Binding a RelE/ParE family toxin with an antibody Fv

The target is a type II toxin-antitoxin system toxin of the RelE/ParE family, from Planctomycetota: MSLPVVLGPRAQADLRDAFTWYEQQQAGLGRRCLADIGVTFRHIGLFPQGYQQVEGDVRAAPTHRFPYRVYYRLLANEVYVLGVLPDRTDPRHHQRRLARD

The starting antibody fragment has these heavy and light variable domains: VH: DVQLQESGPSLVKPSQTLSLTCSVTGDSIGNVIWSWIRKFPGNRLEYMGYVFSEEALSYNPSLKSRISITRDTSKNQYYLDLNSVTTEDTATYYCANNDLDYWGQGTLVTVSA VL: DIVLTQSPATLSVTPGNSVSLSCRASQSVSNYLHWYQQKSHESPRLLIKAVSERVSGIPSRFSGSGSGTDFTLSINSVETEDFGMYFCQQSSGAHYTFGGGTKLEIK

Computed backbone of the complex, before any changes:
Amino acid sequence: MSLPVVLGPRAQADLRDAFTWYEQQQAGLGRRCLADIGVTFRHIGLFPQGYQQVEGDVRAAPTHRFPYRVYYRLLANEVYVLGVLPDRTDPRHHQRRLARD
Amino acid sequence: DVQLQESGPSLVKPSQTLSLTCSVTGDSIGNVIWSWIRKFPGNRLEYMGYVFSEEALSYNPSLKSRISITRDTSKNQYYLDLNSVTTEDTATYYCANNDLDYWGQGTLVTVSA
Amino acid sequence: DIVLTQSPATLSVTPGNSVSLSCRASQSVSNYLHWYQQKSHESPRLLIKAVSERVSGIPSRFSGSGSGTDFTLSINSVETEDFGMYFCQQSSGAHYTFGGGTKLEIK
Repeated sequence: MSLPVVLGPRAQADLRDAFTWYEQQQAGLGRRCLADIGVTFRHIGLFPQGYQQVEGDVRAAPTHRFPYRVYYRLLANEVYVLGVLPDRTDPRHHQRRLARD
Repeated sequence: DVQLQESGPSLVKPSQTLSLTCSVTGDSIGNVIWSWIRKFPGNRLEYMGYVFSEEALSYNPSLKSRISITRDTSKNQYYLDLNSVTTEDTATYYCANNDLDYWGQGTLVTVSA
Repeated sequence: DIVLTQSPATLSVTPGNSVSLSCRASQSVSNYLHWYQQKSHESPRLLIKAVSERVSGIPSRFSGSGSGTDFTLSINSVETEDFGMYFCQQSSGAHYTFGGGTKLEIK
């Protein structure tokens, strides 16, 4: 059984930022980045308690091929994604944005 | 230029499924989330839902048993299916991006016996 | 669902005068409140995002304010092209909702 993954407003903006940044590096790379993030969303939906809590009830799941982390809460019948942020090793880390409501 | 265009039937009979297509054309867009919105007679807007992927989507709770939003990335299209329509589903249907700052022109769908 | 209540339903104004349109949310939407204009036979047009951020190309006579549950769209010195419908919309929850709209019409 897979829980639906619901994207909060910051997560939606983070996806656009990730797409734009990788498309600026190479055409088509943004699409690949978002596909990788989508795989992580699928894994979270299947195993919503499979990733460790990193702050309060917020959990973080790393992406596989691209250097992002998906921050989410597990709600009653859905996964609520708070943000999709670059990993600490990403060159953009000095501009890291924390997930917020 | 990025453009969104709704297409589909303008007349649907009660109890049938309303099926619409949103075609996105132009250069690459940074938009990964696609929304459907409808406007009823009397100027009331209703957000119907969005799709990112099969696992990441959200539907208006009032429509949840009847609605399906899907996509085909190879065609750069996304779709609305609304099952078991009634005359109360008569509306102008719009597709839009996640920020709702790019909208299609809208297509009027009349549900009538 | 978060209910957005817009008032007044209709606002009649002489061009050149200023107006304020109200949007009240049934619960806090933080700063995730947006304003749209829709003219006859056109698609909605985003004017203001995140309460007060004017979208590029929107005239400076449009401004937004408010917080939490009470929000205002102000139009300073209304022009004839401003007449039409205005909607607020919230994106705080997973499910977006629109207000019922305010019709701005010539007096």

The site comprises P4, the strand from V5 to L7, and helical surfaces bearing P9 to F19, R31 to R42, and R100. Antibody residues are labelled heavy or light and numbered sequentially along each chain; unlabelled residues are the target's. All structures and binding outcomes here are computed predictions, not measurements. Each trial alters the best design so far, called the template.

The first trial, light Y96→K in CDR-L3, is predicted to improve binding. Tyrosine and lysine both hydrogen-bond to Q12, so the contacts alone do not explain the gain. The lysine enters the template.

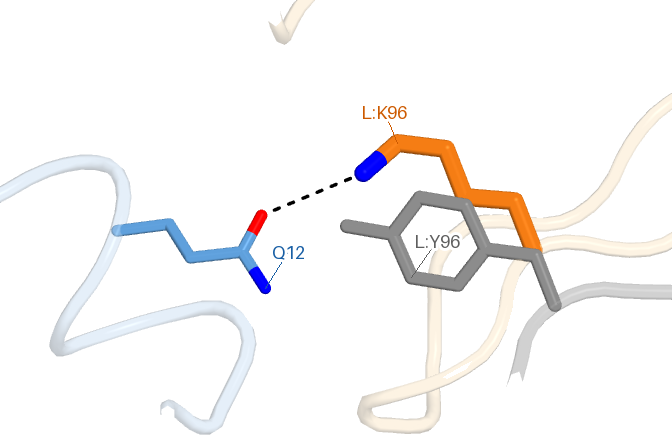
Light Y96→K beside Q12, with the old side chain gray, the new one orange and target residues blue. Throughout, dashed lines are the polar contacts of just the one model drawn; the discussion ignores those that don't recur across predictions.

Heavy D99→T, in CDR-H3, is computed to be unfavorable. Aspartate forms a salt bridge with R16, whereas the neutral threonine only grazes it. The lost charge pairing is the likely cost, and aspartate stays.

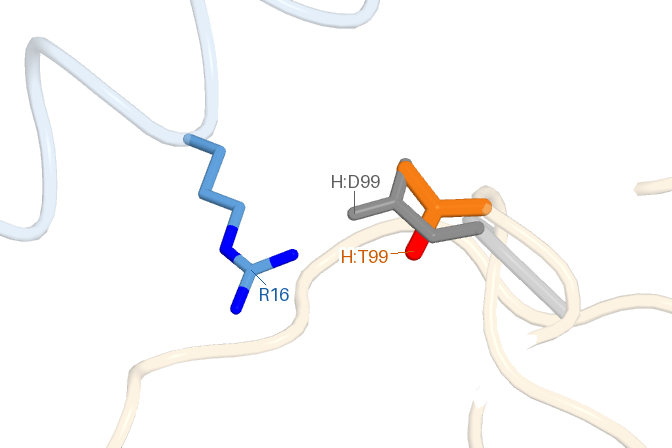
Heavy D99→T beside R16.

With heavy V32→F in CDR-H1, the modelled interface improves. Valine has no lasting contact in this template, while phenylalanine lies against F19 and L34, apparently reaching a hydrophobic patch. The pose also shifts: heavy N31 meets L34 and A35, and heavy E55 gains a backbone hydrogen bond with V5. The replacement is kept.

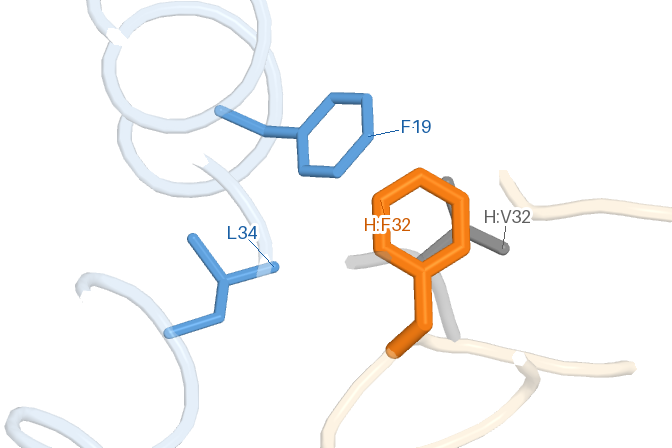
Heavy V32→F near F19 and L34, with the old binder laid onto the new pose.

Light S92→N and light K96→Y, both in CDR-L3, are together predicted to impair binding greatly. Position 92 skims P9 before and after, and position 96 keeps its bond to Q12, so the contacts give no reason. Undoing the earlier lysine replacement probably contributes, but asparagine's share is unknown. Neither is adopted.

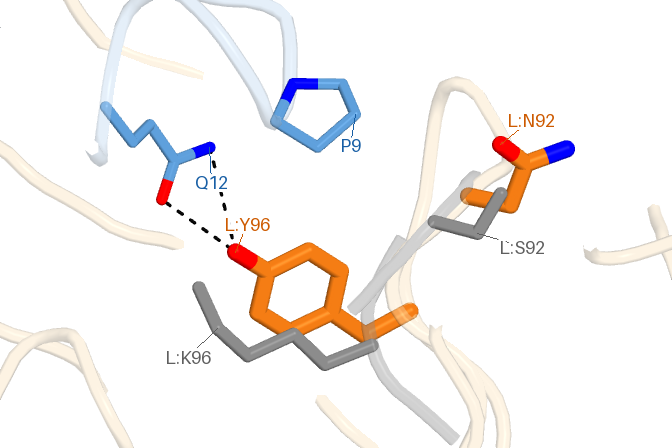
Light S92→N and light K96→Y near P9 and Q12.

Heavy E55→R, in CDR-H2, makes the design less likely to bind, by the model. The backbone hydrogen bond with V5 survives, but the contact with R42 disappears. An arginine there plausibly repels R42 where glutamate complements it, and the template keeps glutamate.

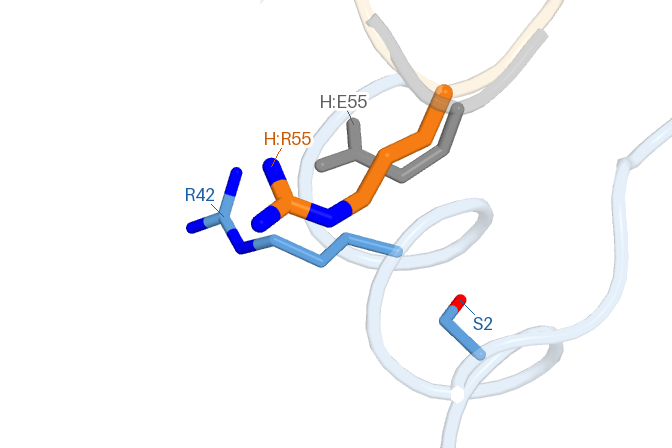
Heavy E55→R with the target's S2 and R42.

The variant with heavy N98→Q in CDR-H3 is predicted to bind better. Asparagine only brushes Q12 and R16. Glutamine, one methylene longer, rests on Q12 and hydrogen-bonds to its backbone, suggesting that the same amide needed more reach. It is carried forward.

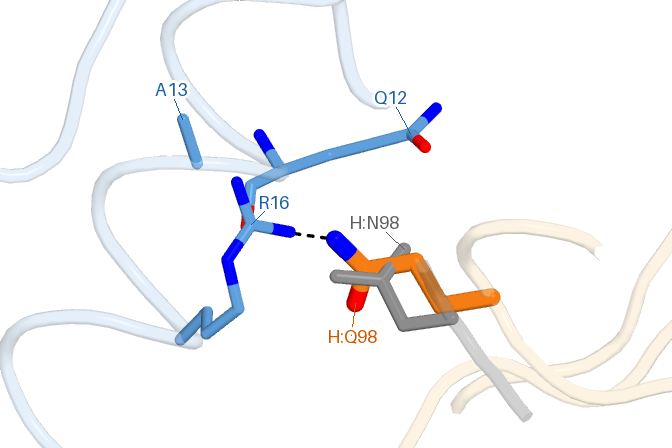
Heavy N98→Q near Q12, A13 and R16.

Light S30→D in CDR-L1 and light S92→D in CDR-L3 are jointly computed to be favorable. The first serine has no stable contact, and the second just grazes P9. Each aspartate forms salt bridges with R10 and R100, so the pair appears to complement a basic patch that the serines left unused. Both join the template.

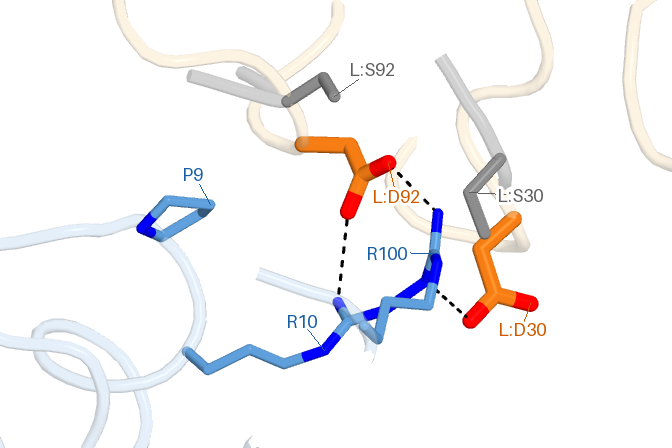
Light S30→D and light S92→D near P9, R10 and R100.

With heavy F32→L in CDR-H1 and heavy F52→E in CDR-H2, the modelled interface deteriorates sharply. In the template, heavy F32 covers F19, R31 and L34, and heavy F52 covers L7, L15 and F41. The variant cannot be placed reliably on the target. A carboxylate would suit that hydrophobic surface poorly, though the smaller leucine may also matter. Both rings are retained.

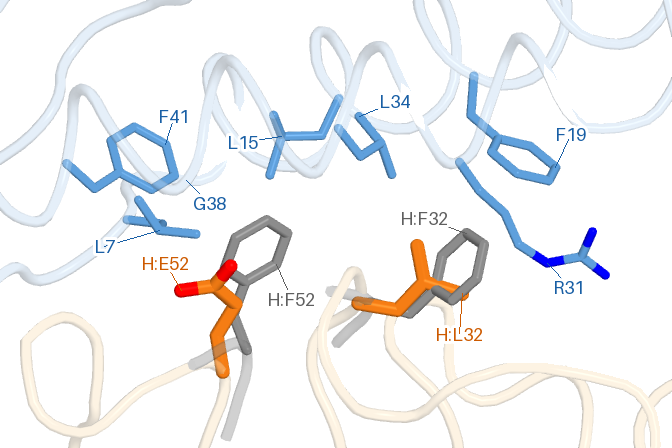
Heavy F32→L and heavy F52→E among L7, L15, F19, R31, L34, G38 and F41.

The next trial combines heavy A56→W in CDR-H2, heavy D99→Y in CDR-H3 and light G93→W in CDR-L3, and is predicted to bind far worse. The original residues respectively touch V5, pair with R16 and skim P9. No dependable arrangement emerges for the variant. Crowding by the large rings and loss of the acid are both possible causes, and all three replacements are dropped.

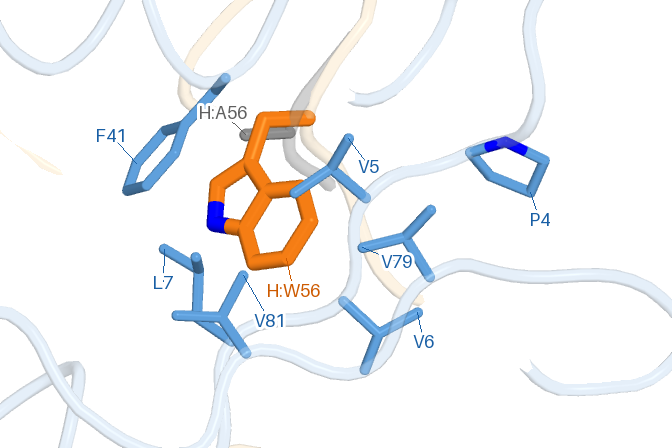
Heavy A56→W near P4 to L7, F41, V79 and V81, with the variant laid onto the earlier pose.

Light D92→W, in CDR-L3, is predicted to impair binding. Salt bridges with R10 and R100 give way to a glancing contact with P9, and light Y32 loses its packing against R10. This suggests that the aspartate is useful even with light D30 present, and it remains.

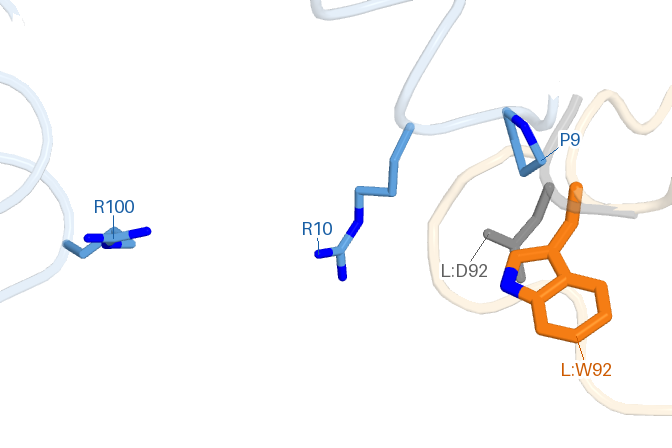
Light D92→W near P9, R10 and R100.

A design with heavy D27→Y in CDR-H1, heavy L57→F in CDR-H2 and light A94→P in CDR-L3 is more likely to bind, by the model. Position 27 trades a salt bridge with R31 for faint contact with F19 and R31. Position 57 keeps its backbone hydrogen bond with V5 and adds packing against P4. Position 94 has no persistent contact either way. The ring on P4 could help, as could proline stiffening its loop, but the effects are not separated. All three are kept.

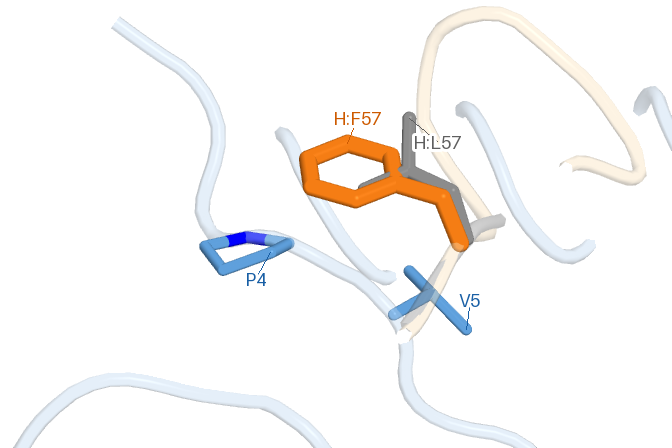
Heavy L57→F beside P4 and V5.

Heavy D99→N, in CDR-H3, is computed to be unfavorable. The salt bridge with R16 dwindles to a marginal contact. Asparagine has nearly the shape of aspartate, so this result, like that for threonine, points to charge as the useful property. The template is unchanged.

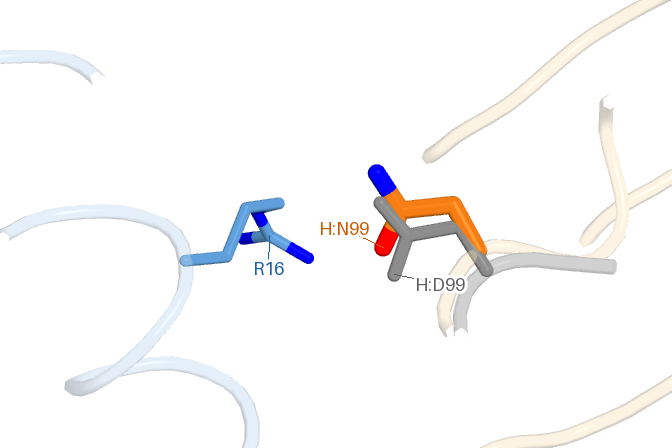
Heavy D99→N beside R16.

Heavy Y50→R with heavy F57→S, both in CDR-H2, leaves the design far less likely to bind, by the model. The tyrosine lies against L7 and hydrogen-bonds to its backbone, while the phenylalanine lies against P4 and bonds to V5 backbone to backbone. The variant has no trustworthy pose. Losing both rings may undo the grip on the strand, though neither can be blamed alone. The pair is discarded.

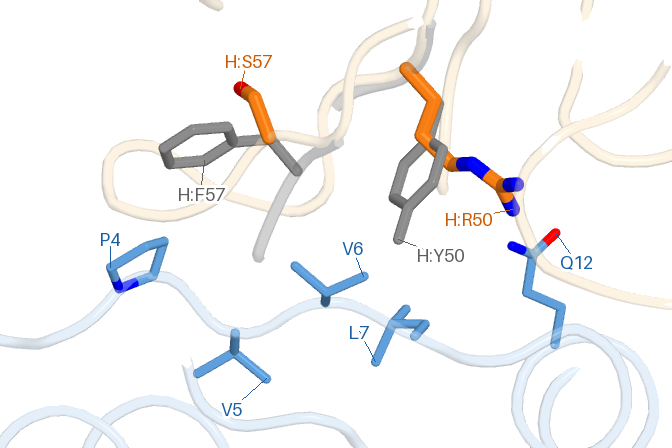
Heavy Y50→R and heavy F57→S near P4 to L7 and Q12, with the variant laid onto the earlier pose.

Heavy Y27→S, in CDR-H1, leaves predicted binding about the same. Serine hydrogen-bonds to R31, replacing the tyrosine's faint contacts with F19 and R31. The ring therefore seems dispensable, although the template keeps it.

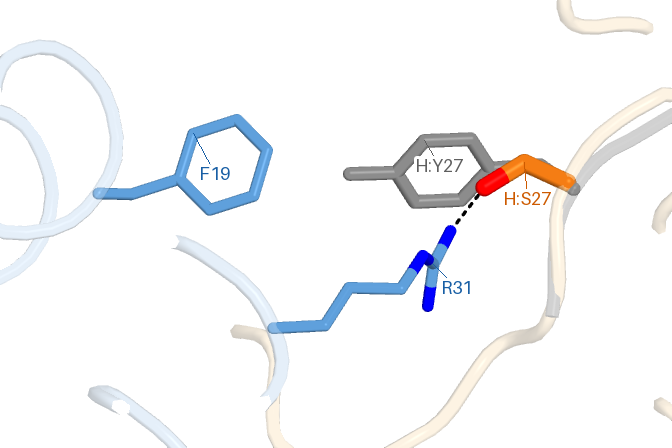
Heavy Y27→S near F19 and R31.

Light K96→M, in CDR-L3, is computed to be roughly neutral. The hydrogen bond to Q12 fades to a slight touch, so neither that bond nor the charge appears essential. Lysine and methionine are both slender and flexible, which may fit here better than tyrosine's ring. Lysine stays.

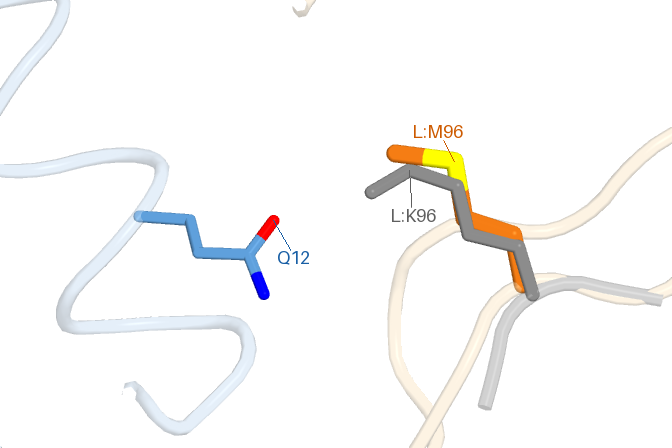
Light K96→M beside Q12.

With heavy F32→S in CDR-H1 and heavy Q98→W in CDR-H3, the modelled interface deteriorates. Serine gives up the packing on F19, R31 and L34. Tryptophan exchanges the bond to the Q12 backbone for packing on L15, R16 and L34. Heavy N31 gains L34, while heavy I33 loses L7. The new packing apparently fails to offset the losses, and neither replacement is taken up.

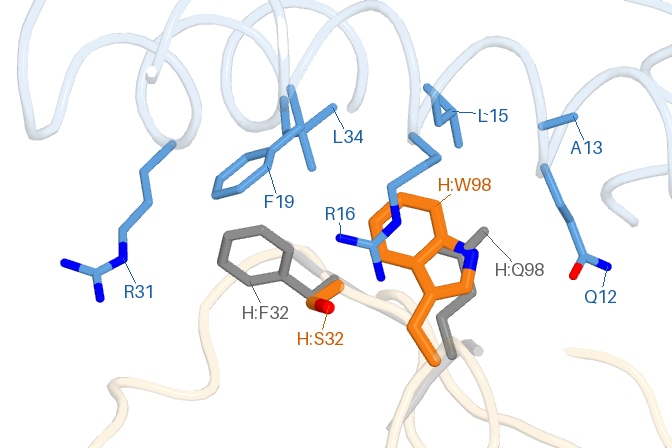
Heavy F32→S and heavy Q98→W among Q12, A13, L15, R16, F19, R31 and L34.

The variant with heavy F32→G in CDR-H1 is predicted to bind worse. Glycine scarcely reaches L34 and leaves F19 and R31. Heavy N31 now meets F19, heavy F52 meets L34 and heavy A56 meets L7, while heavy I33 loses L7. These adjustments seem unable to substitute for the ring, which is retained.

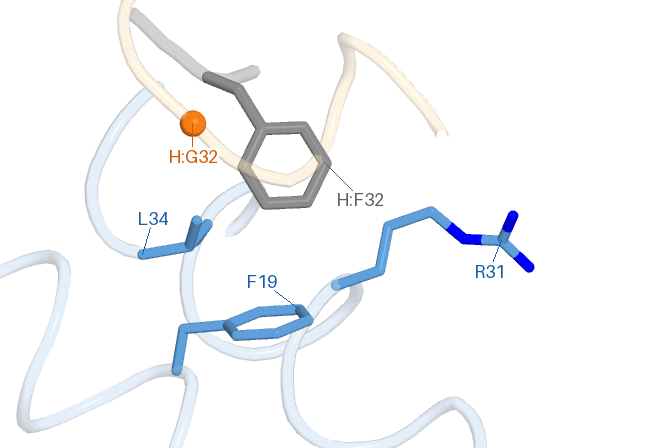
Heavy F32→G near F19, R31 and L34.

The best design carries heavy D27→Y, V32→F, L57→F and N98→Q, with light S30→D, S92→D, A94→P and Y96→K. Its interface is modelled with confidence, and it is predicted to bind far better than the starting antibody.

Its sequence is: VH: DVQLQESGPSLVKPSQTLSLTCSVTGYSIGNFIWSWIRKFPGNRLEYMGYVFSEEAFSYNPSLKSRISITRDTSKNQYYLDLNSVTTEDTATYYCANQDLDYWGQGTLVTVSA VL: DIVLTQSPATLSVTPGNSVSLSCRASQSVDNYLHWYQQKSHESPRLLIKAVSERVSGIPSRFSGSGSGTDFTLSINSVETEDFGMYFCQQSDGPHKTFGGGTKLEIK

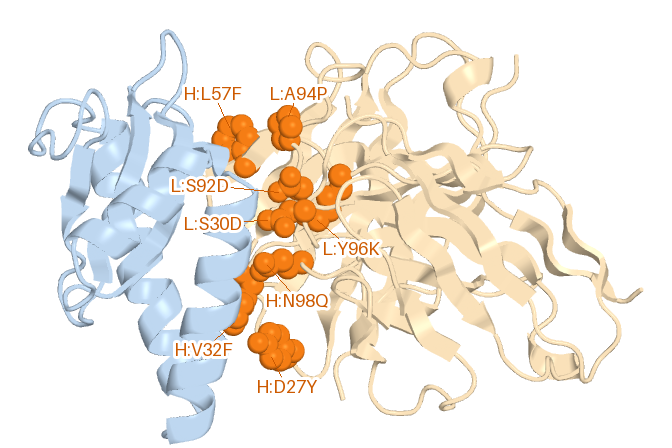
The final complex, with the target pale blue, the binder pale orange and side chains that differ from the start as orange spheres.

For this target, the predictions favor an aromatic core accompanied by acids facing the arginines. Heavy F32 covers F19, R31 and L34. Heavy Y50, F52 and F57 cover L7, L15, F41 and P4, though the evidence for these rings comes from combined replacements. The backbones of heavy 55 and 57 hydrogen-bond to V5. The favored acids are heavy D99 at R16, heavy E55 at R42, and light D30 and D92 at R10 and R100. Near Q12, glutamine at heavy 98 reaches the backbone, and light 96 suits a slender chain such as lysine or methionine. Heavy 27 accepts either tyrosine or serine.

The predictions argue against a small residue at heavy 32, a neutral one at heavy 99, arginine at heavy 55 and tryptophan at light 92. The combinations that put charge into the aromatic core or add several bulky rings at once are also best avoided.